Researcher: The target is a PadR family transcriptional regulator from Oceanicaulis: MTDSEAKLDRQMRKGLLGLAALSALAGSPQHGYALAQSLHAVFGASIPEGTLYPLLSGFEAEGWVGTEWDTSRPGPARKVYKITESGREALQRLGTRFAHLADAIQEGF

The starting design is a 70-residue minibinder: MSKAEMNYWIAGLMIMILDGAGLIKSPEAREVARRLREIIASGSDSEEAMKEEKRLRRRLIQIVDEELAA

The predicted pose of the binder on its target:
């Protein structure tokens, strides 16, 4: 893989991270570690904290994701992210856009 | 990455996103998604498998569009 190919591959995967994160949270509420593991499985690479945290903060600011503290286990409380109704609506709109873009891209490859 | 590997990764992500969005609801949409997942999991790069993946991917998008228009 050339340096230019590696860069493009990285940019493609980063551009899809937001949709993948919202989709994962739509499946179940998750604390940050579990979400990072879910995204790692999808993308085949570790997701940097410097990318994931700003993404989640942006979702909170948009009202797409809410947070609660999980104190059901011993030890420090853990922040749990949960998609909101607004977030589900956004995911539906963006998901259909993604499906059409993905089809168009595969036509060009 | 081979053409088949790229196409299947994209299709897998598409299924995950549409499913998370709650857009794979009808029995037909679920069956199409199931067949797509089977092809993706197979990793087959045969012309037959890639042609079928394309057909099923487009059928899934069509079903989702029709259901949203209803």
């Amino acid at each position: 893989m050339t340096d230019s190919e590696a860069k493009l591959d990285r940019q493609m995967r980063k551009g899809l991270l937001g949709l993948a994160a919202l989709s994962a949270l739509a499946g179940s509420p998750q604390h940050g570690y579990a979400l990072a593991q879910s995204l790692h499985a999808v993308f085949g690479a570790s997701i940097p904290e410097g990318t994931l945290y700003p993404l989640l903060s942006g979702f909170e600011a948009e009202g797409w994701v809410g947070t609660e503290w999980d104190t059901s286990r011993p030890g420090p409380a853990r922040k749990v992210y949960k998609i909101t109704e607004s977030g589900r609506e956004a995911l539906q709109r963006l998901g259909t856009r993604f499906a059409h873009l993905a089809d168009a891209i595969q036509e060009g490859f | 990455m081979s053409k088949a590997e790229m196409n299947y990764w994209i299709a897998g992500l598409m299924i995950m996103i549409l499913d998370g969005a709650g857009l794979i609801k009808s029995p037909e949409a679920r069956e199409v998604a199931r067949r797509l997942r089977e092809i993706i999991a197979s990793g087959s790069d045969s012309e037959e498998a890639m042609k079928e993946e394309k057909r099923l991917r487009r059928r899934l998008i069509q079903i989702v569009d029709e259901e949203l228009a209803a």

Where do they meet?

Modeller: Binder helix 1 lies on a mostly nonpolar helical surface including target Leu16, Ala20, Val42 and Phe98. Binder helix 3 faces target His100, Asp103, Gln106 and Glu107. All structures and binding effects here are computed, not measured. Each round mutates the best binder so far, called the reference.

Researcher: Rank Asn7 to Gln, Leu18 to Pro and Leu68 to Glu, together, against the reference.

Modeller: The reference is predicted to bind far more strongly. Asn7 hydrogen-bonds to target Gln106, Leu18 rests on target Ala99, and Leu68 grazes target Thr96. The variant has no reliable placement. Proline could disrupt helix 1, but its effect isn't isolated.

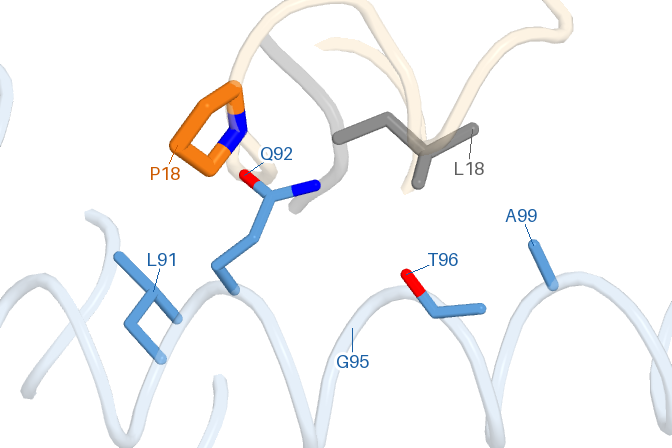
Leu18 to Pro near target Gln92, Thr96 and Ala99, with the old side chain gray, the new one orange and target residues blue. In every panel, a dashed line is a polar contact in that particular model; only those that persist from model to model count as bonds in the text.

Researcher: Does Leu13 to Ile weaken or strengthen the association?

Modeller: It weakens it, in the prediction. This helix 1 position keeps target Phe98 but trades target Leu16 for Val42. Isoleucine branches nearer the backbone, which probably fits less well.

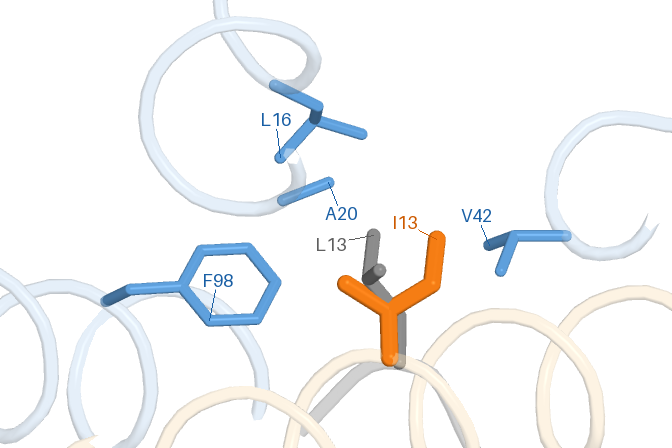
Leu13 to Ile beside target Leu16, Val42 and Phe98.

Researcher: Is combining Ile10 to Asn, Gly20 to His and Arg57 to Asn deleterious?

Modeller: Yes, severely so in the model. Ile10 and Arg57 contact target Gln106, Arg57 pairs with target Asp103, and Gly20 skims target Ser23. The variant's position is uncertain, and lost packing, lost charge or added bulk could each contribute.

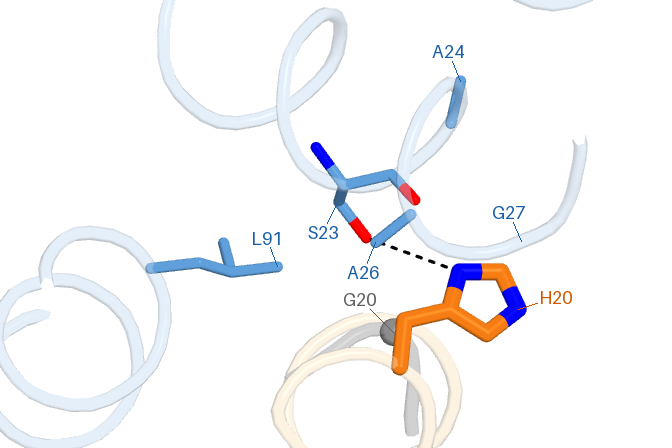
Gly20 to His near target Ser23, Ala26 and Leu91.

Researcher: How does binding shift, if at all, with Gly20 to Met?

Modeller: Predicted binding shifts downward, and no dependable arrangement emerges. Gly20, in helix 1, lies close to target Ser23, Ala26 and Leu91, perhaps leaving too little room for a long side chain.

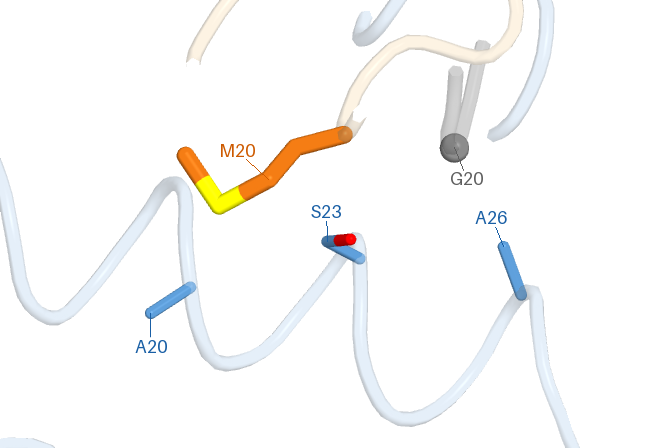
Gly20 to Met near target Ala20, Ser23 and Ala26.

Researcher: Which binds more strongly, the Ala21 to His variant or the reference?

Modeller: The reference, by a wide predicted margin. Alanine's methyl group nestles against target Leu91 and Gln92. Histidine yields no trustworthy complex, plausibly because its polar ring is too large.

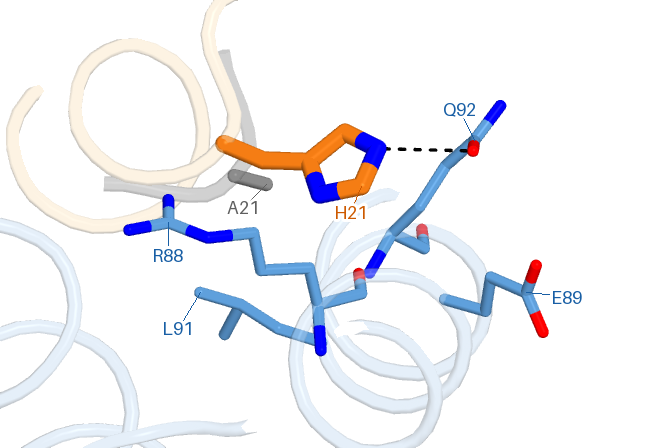
Ala21 to His near target Leu91 and Gln92.

Researcher: Does Asp65 to Ser strengthen or weaken the association?

Modeller: It is predicted to weaken it. Both residues hydrogen-bond from helix 3 to target His100, so the contacts don't explain the loss. A carboxylate may simply be the better partner.

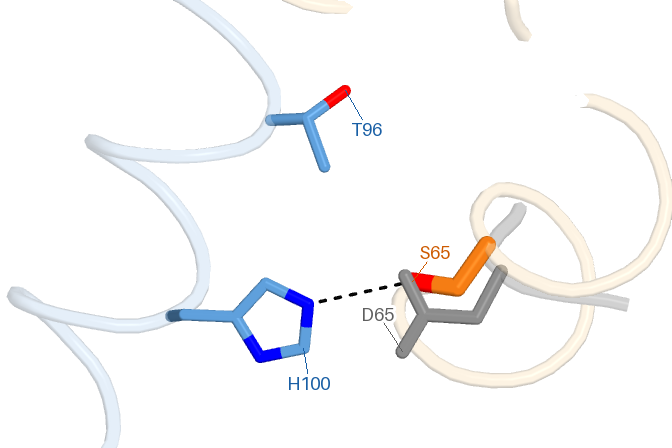
Asp65 to Ser beside target Thr96 and His100.

Researcher: Is Lys54 to Asp deleterious?

Modeller: Yes, according to the prediction. Lysine, in helix 3, forms a salt bridge with target Glu107. Aspartate loses it and brings negative charge near target Asp103, likely causing repulsion.

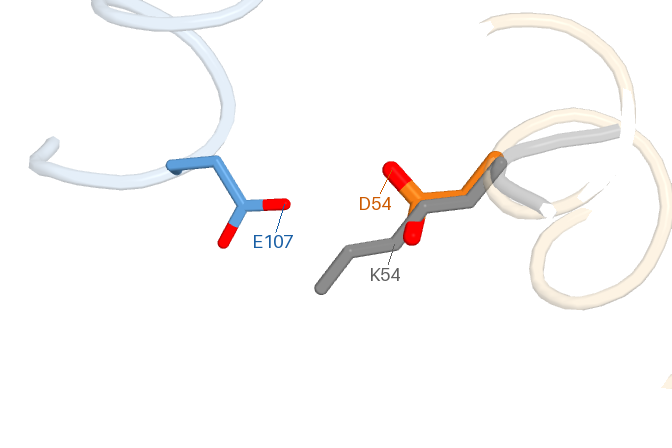
Lys54 to Asp opposite target Glu107.

Researcher: Does binding shift with Leu13 to Val?

Modeller: It shifts downward in the model. Valine retains target Phe98 but, like isoleucine, loses target Leu16. Leucine's shape seems needed to span both.

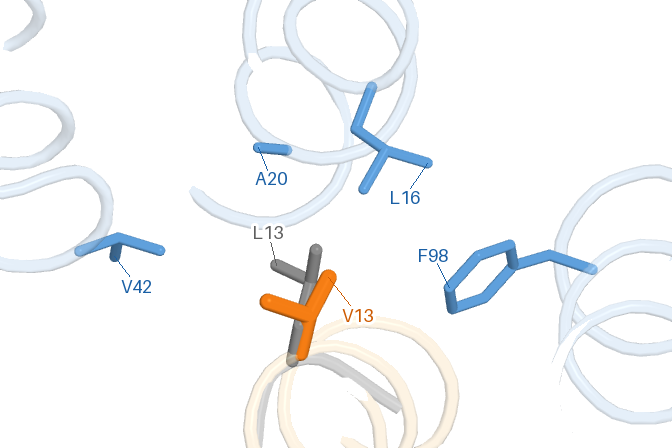
Leu13 to Val beside target Leu16 and Phe98.

Researcher: Rank Ile61 to Thr against the reference.

Modeller: The reference is expected to bind much more strongly. Ile61 reaches from helix 3 to target Ala99, His100 and Asp103. Smaller, polar threonine probably cannot replace that packing, and the variant has no convincing placement.

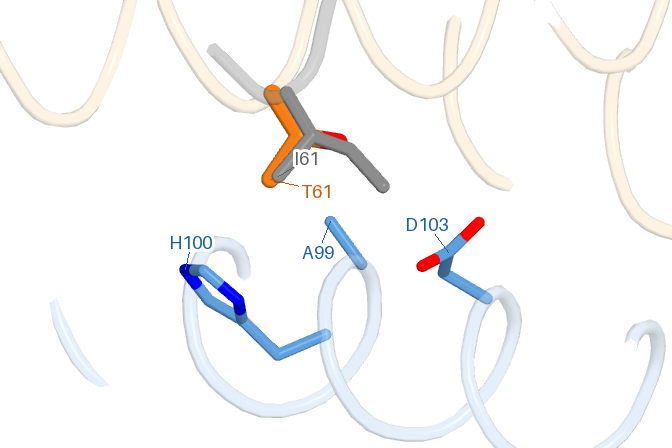
Ile61 to Thr near target Ala99, His100 and Asp103.

Researcher: Does Met16 to Phe weaken or strengthen the association?

Modeller: It strengthens it, by prediction. Methionine, in helix 1, touches target Ala20 and Val42, with a backbone hydrogen bond to target Ser23. Phenylalanine keeps these and adds packing against target Ser23 and Ala24, apparently filling the space better. Binder Gly20 also gains a backbone hydrogen bond to that serine. Phe16 joins the reference.

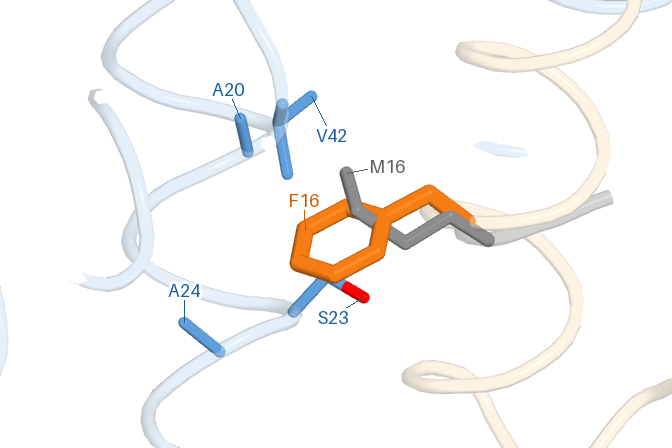
Met16 to Phe among target Ala20, Ser23, Ala24 and Val42.

Researcher: Is Arg57 to Phe deleterious?

Modeller: No, it is computed to be about neutral. Arginine's salt bridge to target Asp103 and hydrogen bond to target Gln106 give way to ring packing on both and on target Ala102. Binder Asn7 loses a hydrogen bond to that glutamine, and Ile10 loses contact with it. Gains and losses may cancel. The reference keeps Arg57.

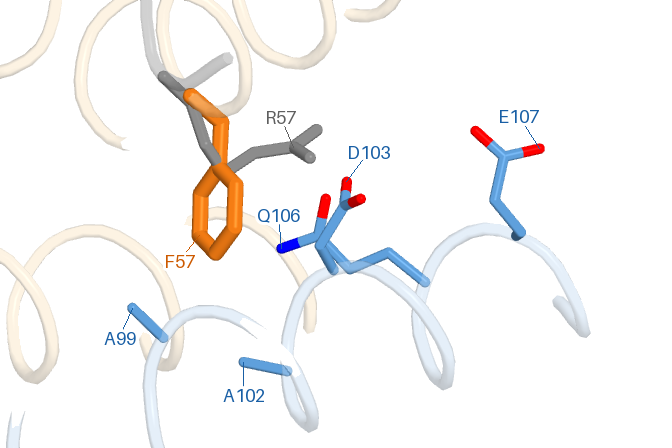
Arg57 to Phe near target Ala102, Asp103 and Gln106.

Researcher: How does binding shift with Asn7 to His, Asp65 to Glu and Leu68 to Phe together?

Modeller: Downward, in the prediction. His7 still touches target Gln106 and keeps the backbone hydrogen bond, but loses asparagine's other one. Glu65 keeps the bond to target His100 and adds packing. Phe68 leans on target Gln92, which leucine only brushes, and binder Met14 gains target Phe98. The extra contacts bring no net benefit, and no single mutation can be blamed.

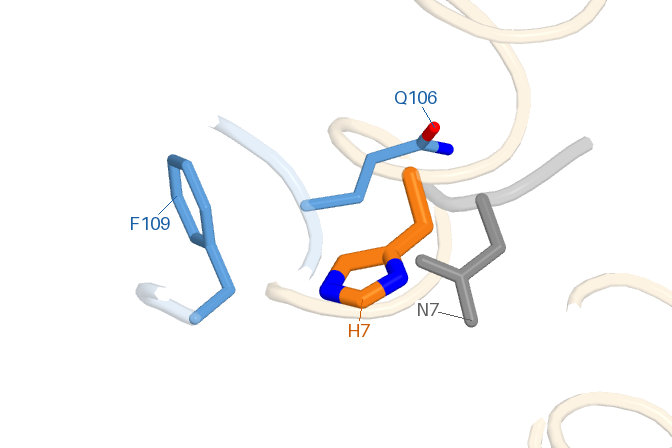
Asn7 to His near target Gln106 and Phe109.

Researcher: Rank Asn7 to Gln, Asp19 to Glu and Arg57 to Phe, together, against the reference.

Modeller: The variant is predicted to bind more strongly, though the contacts don't show why. Gln7 gives up the hydrogen bonds to target Gln106, position 19 has no steady partner before or after, and Phe57 replaces arginine's polar bonds with packing on target Ala102 and Asp103. Binder Ile10, Ala21 and Lys54 also lose contacts, including the salt bridge to target Glu107. Phe57 alone is neutral, so credit stays with the combination. All three carry forward.

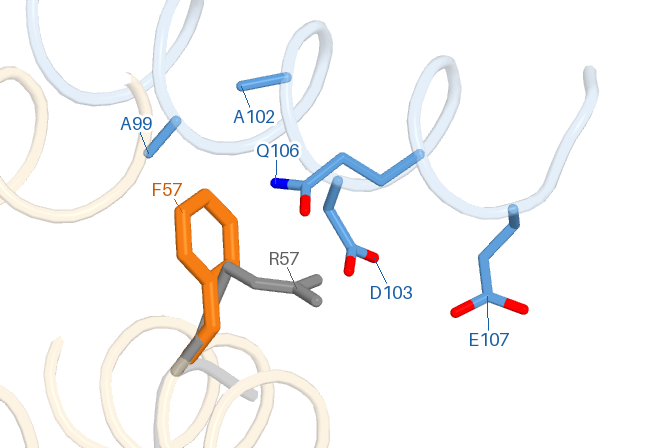
Arg57 to Phe beside target Ala102, Asp103 and Gln106.

Researcher: Does Phe16 to Trp strengthen or weaken the association?

Modeller: It weakens the modelled association. Tryptophan keeps target Ala24, Val42 and the backbone bond to Ser23, but no longer packs against target Ala20 or Ser23. Its double ring is probably too large to settle as phenylalanine does.

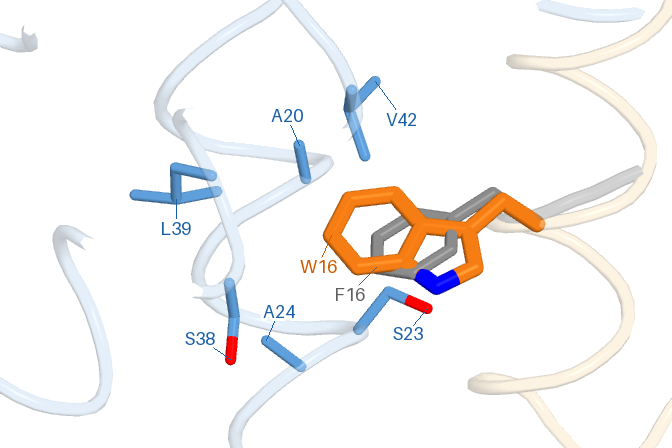
Phe16 to Trp among target Ala20, Ser23, Ala24 and Val42.

Researcher: Is Gly20 to His deleterious by itself?

Modeller: Yes, the predicted loss is large. Histidine presses on target Ser23, and binder positions 16 and 20 both lose their backbone hydrogen bonds to it, although binder Ala21 gains contacts with target Gln92. As with methionine, bulk seems to prevent close approach.

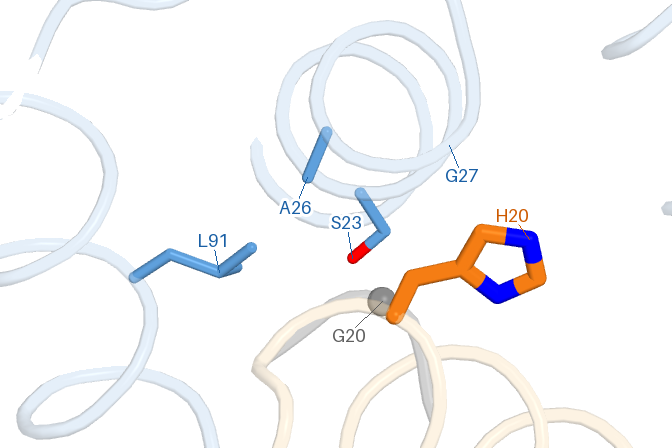
Gly20 to His beside target Ser23, Ala26 and Leu91.

Researcher: How does binding shift with Lys54 to Arg?

Modeller: Predicted binding shifts upward. In this reference, lysine only grazes target Gln106 and Glu107. Arginine packs against both and forms salt bridges with target Asp103 and Glu107, probably helped by its reach and broad charged tip. Binder Ile10 regains target Gln106 and binder Arg58 adds packing on target Asp103, while Phe57 loses target Ala102. Arg54 is kept.

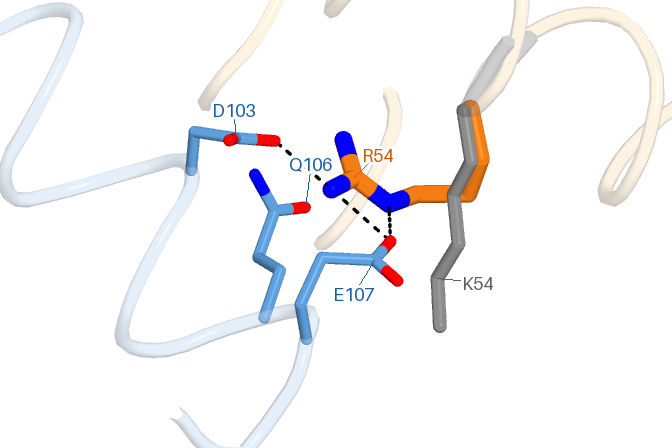
Lys54 to Arg facing target Asp103, Gln106 and Glu107.

Researcher: Which design is best overall?

Modeller: The one carrying Gln7, Phe16, Glu19, Arg54 and Phe57: MSKAEMQYWIAGLMIFILEGAGLIKSPEAREVARRLREIIASGSDSEEAMKEERRLFRRLIQIVDEELAA

It is predicted to bind far better than the start, with a confidently modelled interface.

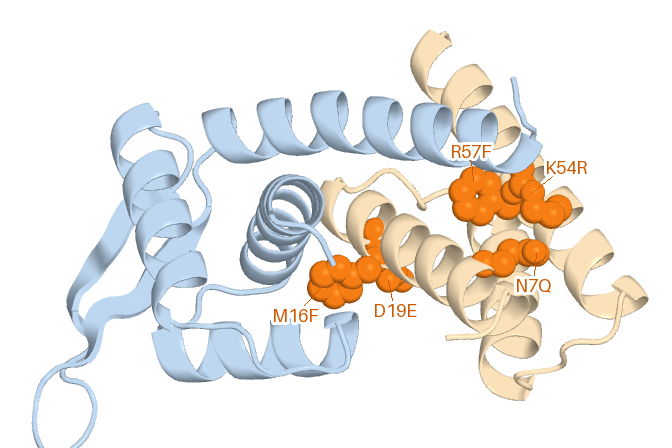
The final complex, with the target pale blue, the binder pale orange and side chains differing from the start as orange spheres.

Researcher: What does this target want from a binder?

Modeller: The predictions favor closely fitted nonpolar side chains on binder helix 1: leucine at 13, spanning target Leu16 and Phe98, and phenylalanine at 16, over target Ala20, Ser23, Ala24 and Val42. Glycine at 20 and alanine at 21 seem to let the helices meet. Binder Trp9, Met14 and Ile17 also pack against the target, but are untested.

On helix 3, they favor isoleucine at 61, aspartate at 65 toward target His100, and arginine at 54, which joins the untested binder Arg58 in pairing with target Asp103 and Glu107. Position 57 accepts arginine or phenylalanine.

They argue against isoleucine or valine at 13, tryptophan at 16, bulk at 20 or 21, negative charge at 54, threonine at 61 and serine at 65.